# Fitting a helical minibinder to ribosomal protein uS15

How can a binder grip a surface whose few hydrophobic side chains lie among arginines, lysines and histidines? It must cover the nonpolar patches while leaving nearby charges either paired or open to water. That is the problem posed here by the bacterial small ribosomal subunit protein uS15.

Target sequence: MLDPKKKQKVIEKYRTHESDTGSPQVQIALLSVEIADLTEHLKQHKKDFSSRRGLIKKVHERHRLMKYLEREDEKAAKKLREDLGL

The starting minibinder, 72 residues long: SSEEEINEALLRDFMAVAELLLDGEDPEADEAVIREFVEFTRRIINPDQADRVISRFEAFAERLLAARRAAQ

This is the structural model for those sequences.
Amino acid sequence: MLDPKKKQKVIEKYRTHESDTGSPQVQIALLSVEIADLTEHLKQHKKDFSSRRGLIKKVHERHRLMKYLEREDEKAAKKLREDLGL
Amino acid sequence: SSEEEINEALLRDFMAVAELLLDGEDPEADEAVIREFVEFTRRIINPDQADRVISRFEAFAERLLAARRAAQ
């Protein structure tokens, strides 16, 4: 789970305007950090089935949001994919 | 083309998760992981592309499990 400072830093980096806290870009970036954190956790706790399901769910949700962003703004989606290494 | 790139990224994500989660010592848990990926893929990828993505994932998972069982 992201601490509030980490979450705010991601929001500031990927926001599309000053009040953006929920755009697809912000949500995808937050999910990417959460996925990385869960991946590291699961290297040490492979039988944590709750975290396993959470990881799979977050990967699918990120994919859904990337498809949505691609339909809405192809240039933004391409730039975000490059920035996040997706 | 853009949809194909997005589907390829999803497959890459699933292969990385499979590397982490499939271990070859618990067949029921390994099968459950594979089933979850197949189910989610069928829900979010259109049918004409879903079968190709699923086939590639299942082939990867089978090779990974075979290699890990041989190393045990």
């Amino acid at each position: 789970m992201l601490d509030p400072k980490k979450k705010q830093k991601v929001i500031e980096k990927y926001r599309t305007h000053e009040s953006d806290t929920g755009s697809p870009q912000v949500q995808i970036a937050l999910l990417s950090v959460e996925i990385a954190d869960l991946t590291e956790h699961l290297k040490q706790h492979k039988k944590d089935f709750s975290s396993r399901r959470g990881l799979i769910k977050k990967v699918h949700e990120r994919h859904r949001l990337m498809k949505y962003l691609e339909r809405e703004d192809e240039k933004a989606a391409k730039k975000l994919r490059e920035d996040l290494g997706l | 083309s853009s949809e194909e790139e997005i589907n390829e990224a999803l497959l890459r994500d699933f292969m990385a998760v499979a590397e982490l989660l499939l271990d070859g010592e618990d067949p029921e848990a390994d099968e459950a992981v594979i089933r979850e990926f197949v189910e989610f893929t069928r829900r979010i990828i259109n049918p004409d592309q879903a079968d190709r993505v699923i086939s590639r994932f299942e082939a990867f998972a089978e090779r990974l499990l075979a290699a890990r069982r041989a190393a045990q």

All structures and binding effects described here are computed estimates, untested by experiment. Each step changes the current lead, the best design so far, and substitutions always refer to binder residues.

## Step 1: Leucine in place of Ile6, methionine in place of Glu36

Ile6, in the binder's first helix, rests against target His63, Lys67 and Glu70. Glu36, in its second, forms a salt bridge with target Arg53. What follows from reshaping one and neutralizing the other?

Result: The design ranks far higher and becomes the current lead. Leu6 trades side-chain packing on target His63 for Met66, while Met36 lies against target Arg53 and Ile56. Added nonpolar contact may outweigh the lost salt bridge, though neither substitution can be credited alone.

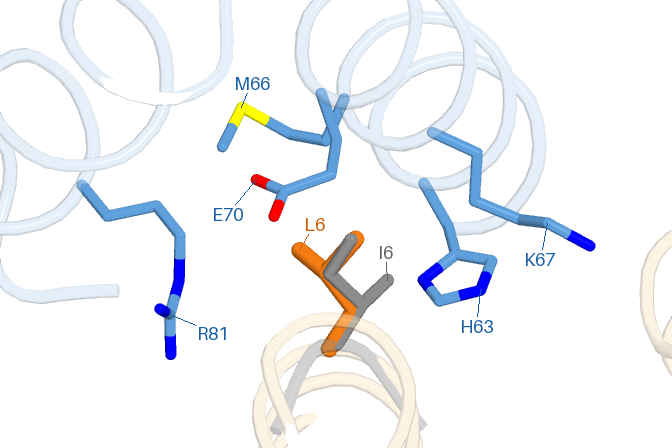
Leucine (orange) in place of Ile6 (gray), with target His63, Met66, Lys67 and Glu70 (blue). Dashes in these pictures mark polar contacts in a single prediction; a bond that most other predictions lack is treated as absent in the text.

## Step 2: Glutamate in place of Asp13

Asp13, in the first helix, touches target Val59 and pairs with target Arg62. Does a longer acid matter?

Result: The ranking is essentially unchanged, and the lead keeps Asp13. Glutamate makes the same contacts, so either length seems able to reach the arginine.

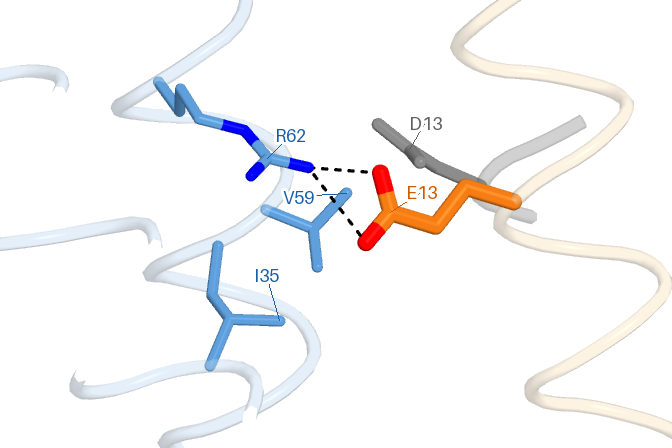
Glutamate in place of Asp13, with target Val59 and Arg62.

## Step 3: Asparagine in place of Leu20, glutamate in place of Ile45

Leu20, in the first helix, nestles against target Thr39, Leu42 and Lys43, while the binder's loop residue Ile45 grazes target His63 and Lys67. What if both turn polar?

Result: The modelled interaction holds about level, and the lead stands. Asn20 loses most of the packing, while Glu45 forms a salt bridge with target Arg71. Loss and gain may cancel.

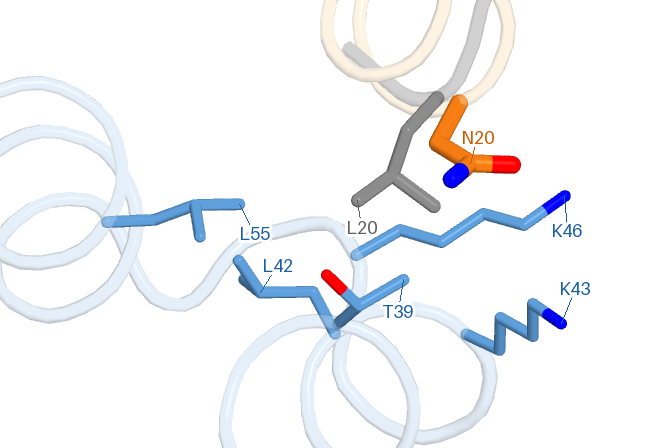
Asparagine in place of Leu20, with target Thr39, Leu42 and Lys43.

## Step 4: Tryptophan in place of both Leu6 and Arg12

Leu6 sits against target Met66, Lys67 and Glu70; Arg12, on the same helix, only brushes target Leu86. How do large aromatic rings fare?

Result: The variant ranks lower and is set aside. Trp6 adds a hydrogen bond to target Glu70, but binder Ser2 loses that partner and binder Glu5 loses its salt bridge to target Arg81. Trp12 finds no lasting contact. Bulk may be unsettling neighboring interactions.

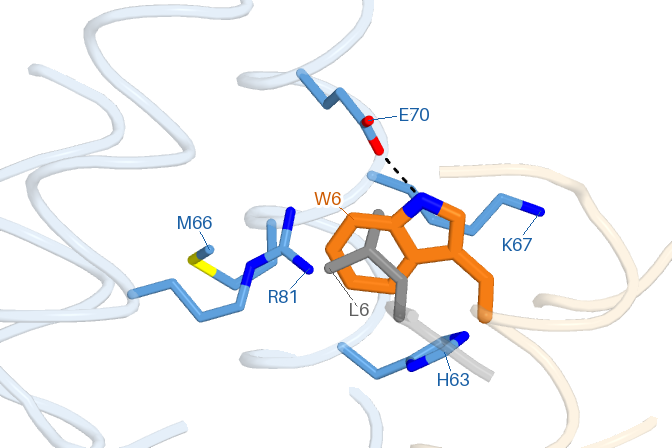
Tryptophan in place of Leu6, with target Met66, Lys67 and Glu70.

## Step 5: Arginine in place of Leu21

Leu21, in the first helix, lies among target Leu42, Arg52 and Ile56. What does a positive charge do here?

Result: By the model, this design is far less likely to bind, so Leu21 stays. No reliable bound arrangement emerges to inspect. Plausibly, the charge suits neither the hydrophobic neighbors nor the target's own arginine.

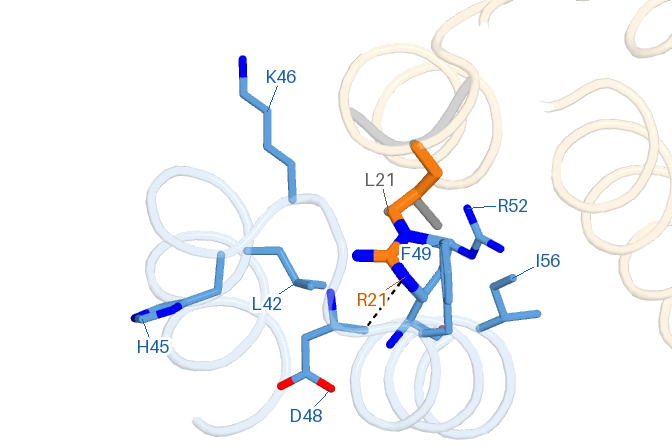
Arginine in place of Leu21, with target Leu42, Arg52 and Ile56.

## Step 6: Leucine in place of Phe14

The ring of Phe14, in the first helix, leans on target Val59 and His60. How does a smaller hydrophobic residue compare?

Result: The modelled interaction gets stronger, and Leu14 joins the current lead. It only skims those residues, and binder Val33 loses touch with target Ile56, so the contacts do not explain the gain.

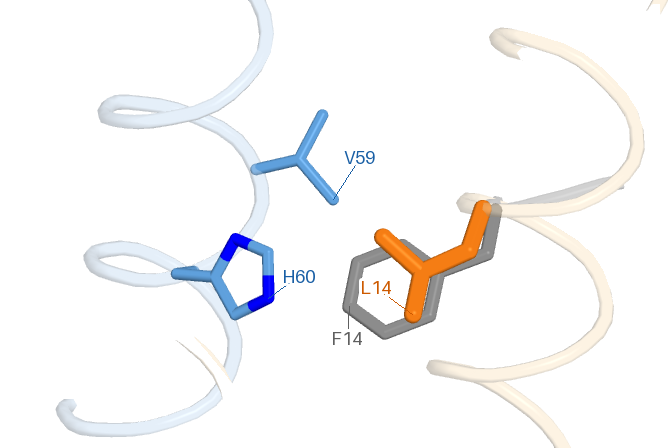
Leucine in place of Phe14, with target Val59 and His60.

## Step 7: Aspartate in place of Glu3, asparagine in place of Thr41

Glu3, early in the first helix, has no steady partner. Thr41, in the second, hydrogen-bonds to target His60 through side chain and backbone. Do such modest substitutions register?

Result: This pair ranks lower and is dropped. Asp3 grazes target Lys67, and Asn41 keeps only the side-chain bond. Binder Ile44 also loses its backbone bond to target Lys67, suggesting a less well seated second helix.

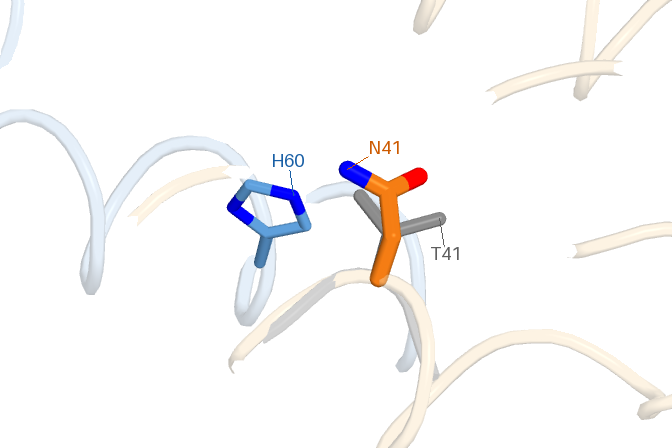
Asparagine in place of Thr41, with target His60.

## Step 8: Methionine in place of Leu21, isoleucine in place of Phe40

Leu21 now contacts target Arg52 and Ile56. Phe40, in the second helix, spans target Arg53, Ile56, Lys57 and His60. What happens when both change shape but stay nonpolar?

Result: The modelled interaction gets weaker, leaving the lead unchanged. Met21 adds target Leu55, while Ile40 retains only target His60. Either substitution could be responsible.

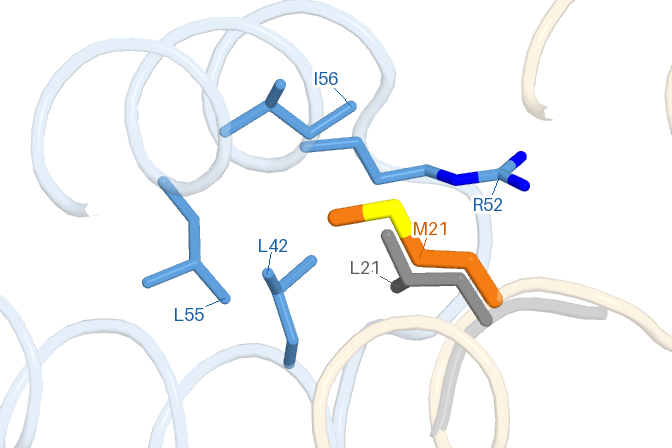
Methionine in place of Leu21, with target Arg52, Leu55 and Ile56.

## Step 9: Tyrosine in place of Ser2, lysine in place of Ile45

Ser2, at the start of the first helix, hydrogen-bonds to target Glu70; Ile45 hardly reaches the target. What do a ring and a charge bring?

Result: The design ranks far lower and is discarded. The binder shifts, Tyr2 lies against target Glu74 and Lys78, and Lys45 has no stable partner. Losing serine's bond may hurt, as may adding positive charge near a basic surface.

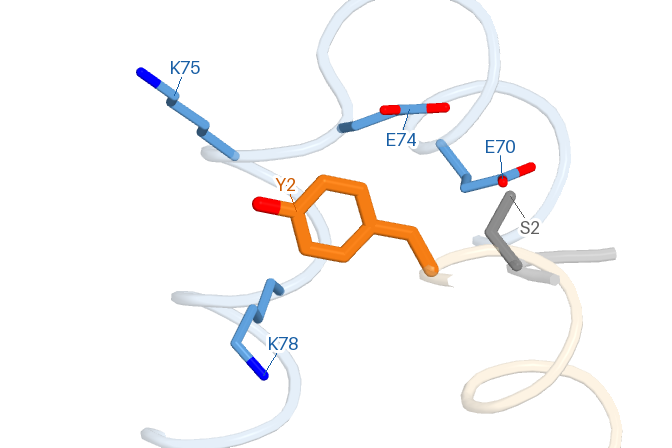
Tyrosine in place of Ser2, with target Glu70, Glu74 and Lys78.

## Step 10: Phenylalanine in place of Leu20, valine in place of Phe40

Leu20 covers target Thr39, Leu42 and Lys43, and Phe40 the patch around target Ile56. What if the first grows while the second shrinks?

Result: Binding becomes far less likely, by the model, and the lead stands. The binder cannot be placed with confidence, so crowding at position 20 is only a guess.

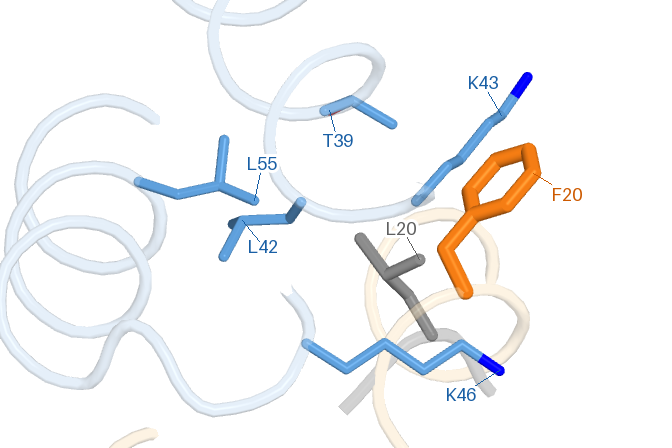
Phenylalanine in place of Leu20, with target Thr39, Leu42 and Lys43.

## Step 11: Tryptophan in place of Met36

Met36 touches target Arg53 and Ile56. Does a broader side chain change anything?

Result: It ranks about the same, and Met36 remains. Trp36 also reaches target Arg52, so there appears to be room for bulk but little reward.

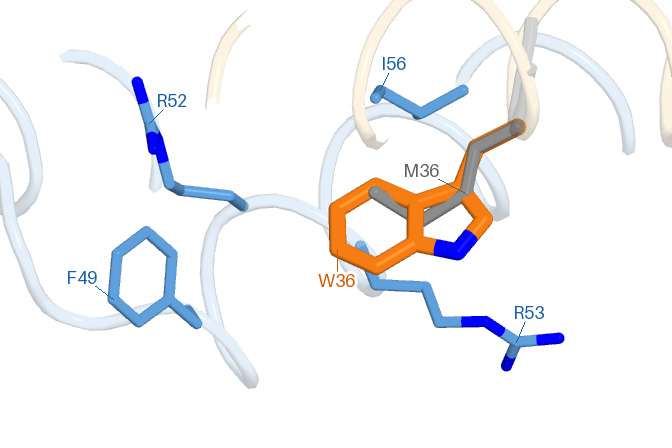
Tryptophan in place of Met36, with target Arg52, Arg53 and Ile56.

## Step 12: Glutamine in place of Asn7

Asn7, in the first helix, just brushes target His63. What does a longer amide do?

Result: The model finds binding about equally likely, and the lead keeps Asn7. Gln7 makes the same glancing contact, suggesting a peripheral position.

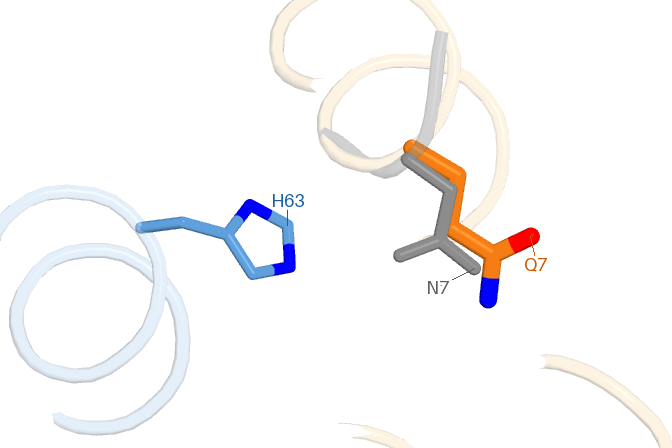
Glutamine in place of Asn7, with target His63.

## Step 13: Arginine in place of Phe40

Phe40 lies across target Arg53, Ile56, Lys57 and His60. How does a cation fare in this company?

Result: The ranking hardly moves, and the lead is retained. Arg40 still touches target Lys57 and His60, perhaps using its hydrocarbon stem while its charge stays in water. The ring seems dispensable.

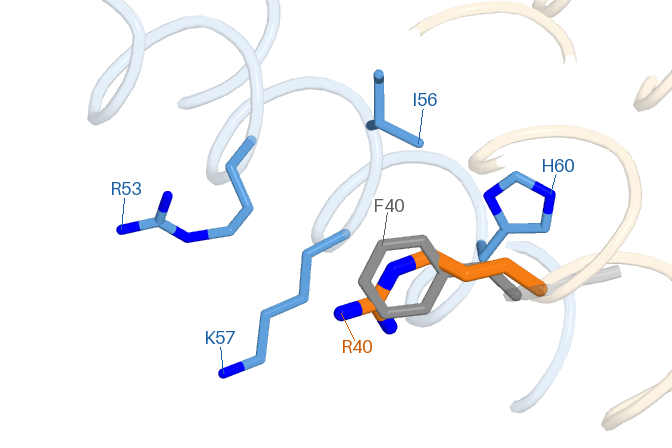
Arginine in place of Phe40, with target Arg53, Ile56, Lys57 and His60.

## Step 14: Histidine in place of Leu10, tryptophan in place of Phe37

Leu10, in the first helix, meets target His60 and His63; Phe37, in the second, meets target Ile56. What comes of more polarity and bulk at the center?

Result: The modelled interaction gets much weaker, and neither is kept. Both new residues hydrogen-bond to target His60, Trp37 through the backbone, but Trp37 leaves target Ile56. Burying a polar ring or fitting a larger one may cost more than those bonds return.

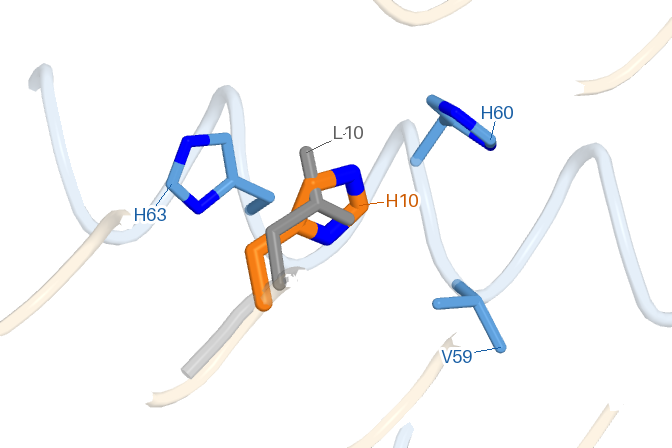
Histidine in place of Leu10, with target Val59, His60 and His63.

## Step 15: Leucine in place of Asn7, glutamine in place of Ile44

Asn7 grazes target His63. Ile44, ending the second helix, contacts target His60, His63, Arg64 and Lys67. What if these positions exchange polar and nonpolar character?

Result: The variant ranks roughly level with the lead, which stays. Leu7 remains marginal and Gln44 touches only target His60, so isoleucine's wider contact may not be essential.

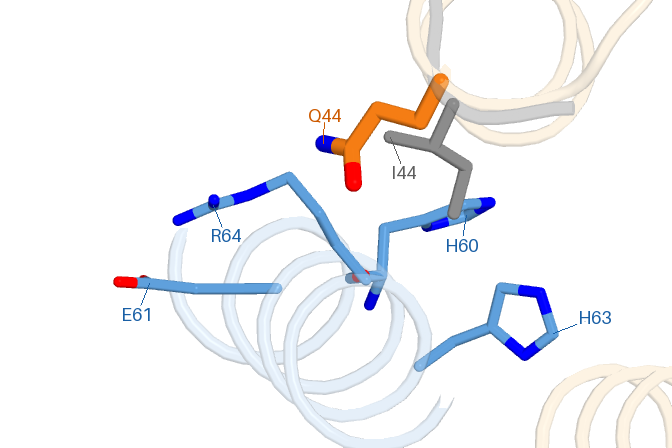
Glutamine in place of Ile44, with target His60, His63 and Arg64.

## Step 16: Histidine in place of Ser2, methionine in place of Asp13

Ser2 bonds to target Glu70, and Asp13 pairs with target Arg62. How does replacing both play out?

Result: The design is much less likely to bind, by the model, and is set aside. His2 bonds to target Glu70 and Glu74, while Met13 keeps target Val59 but forfeits the salt bridge. That loss is a plausible cause, though bulk at position 2 may contribute.

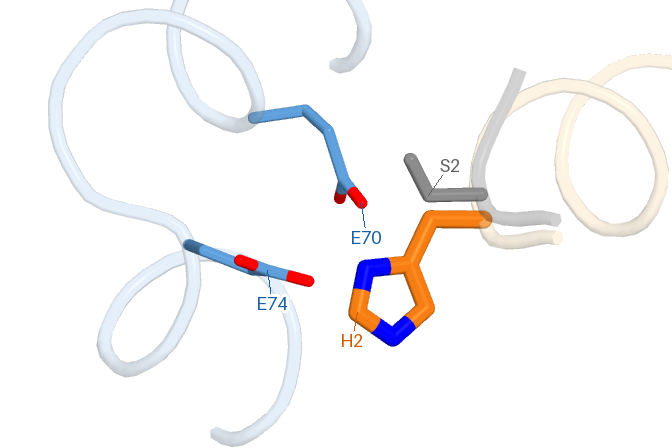
Histidine in place of Ser2, with target Glu70 and Glu74.

## Step 17: Isoleucine in place of Phe37, glycine in place of Phe40

Both rings touch target Ile56, and Phe40 extends to target Arg53, Lys57 and His60. What happens without them?

Result: The design ranks higher and becomes the current lead. Ile37 keeps target Ile56 and adds a backbone hydrogen bond to target His60, which Gly40 scarcely touches and binder Leu14 now rests against. Less bulk may let the helices settle better, but the two effects cannot be separated.

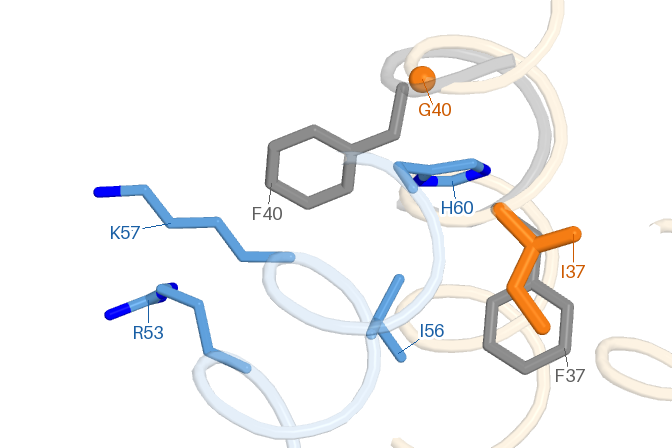
Isoleucine in place of Phe37 and glycine in place of Phe40, with target Ile56 and His60.

## Step 18: Alanine in place of Leu10, arginine in place of Leu20

Leu10 contacts target His63. Leu20 covers target Thr39, Leu42 and Lys43, with a backbone bond to target Lys46. What follows from trimming one and charging the other?

Result: The modelled interaction gets far weaker, so both leucines stay. Ala10 still meets target His63, but Arg20 retains only target Thr39. Repulsion from the target's lysines or reduced burial at position 10 could be responsible.

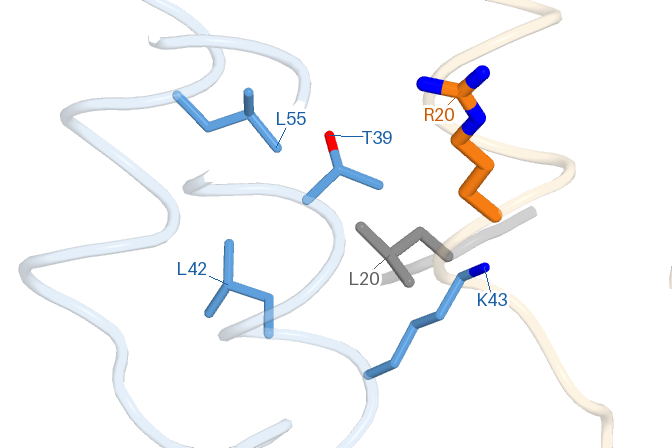
Arginine in place of Leu20, with target Thr39, Leu42 and Lys43.

## Step 19: Valine in place of Leu20, isoleucine in place of Leu21

Leu20 occupies that same patch, while Leu21 touches target Arg52 and Ile56. Does branching nearer the backbone matter?

Result: The ranking is about even, and the lead is kept. Val20 holds target Leu42 and Lys43, and Ile21 meets target Leu42, Arg52 and Ile56, apparently preserving enough nonpolar cover.

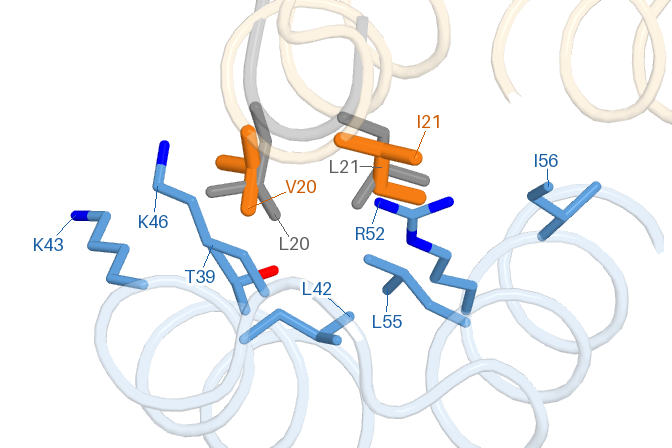
Valine in place of Leu20 and isoleucine in place of Leu21, with target Leu42, Lys43, Arg52 and Ile56.

## What this target wants from a binder

The best design comes from step 17 and ranks far higher than the start, with a confidently predicted interface. It carries Leu6, Leu14, Met36, Ile37 and Gly40.

Its sequence: SSEEELNEALLRDLMAVAELLLDGEDPEADEAVIRMIVEGTRRIINPDQADRVISRFEAFAERLLAARRAAQ

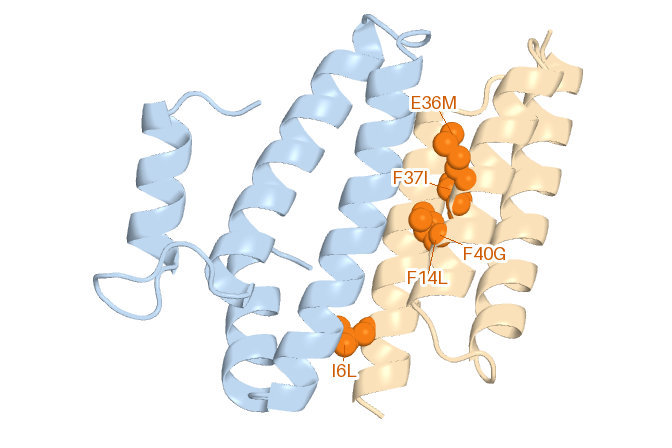
The final complex, with the target pale blue, the binder pale orange and side chains that differ from the start as orange spheres.

Along the binder's first helix, the predictions favor medium-sized aliphatic side chains: Leu6 by target Met66, Leu10 and Leu14 by target His63 and His60, and Leu20 and Leu21 by target Leu42 and Ile56. Position 20 also tolerates smaller residues in the pairs tried. On the second helix, they favor a nonpolar residue at 36 and Ile37 together with Gly40, although glycine usually destabilizes helices. They also favor keeping the polar links from binder Ser2, Asp13 (or glutamate) and Thr41 to target Glu70, Arg62 and His60, respectively.

The clearest thing to avoid is arginine at binder position 21. Paired substitutions also cast suspicion on rings at 2 and 20, tryptophan at 6 or 37, arginine at 20, and histidine or alanine at 10. Overall, the predictions favor a compact nonpolar face with well-placed polar partners, and extra contacts alone do not ensure a higher rank.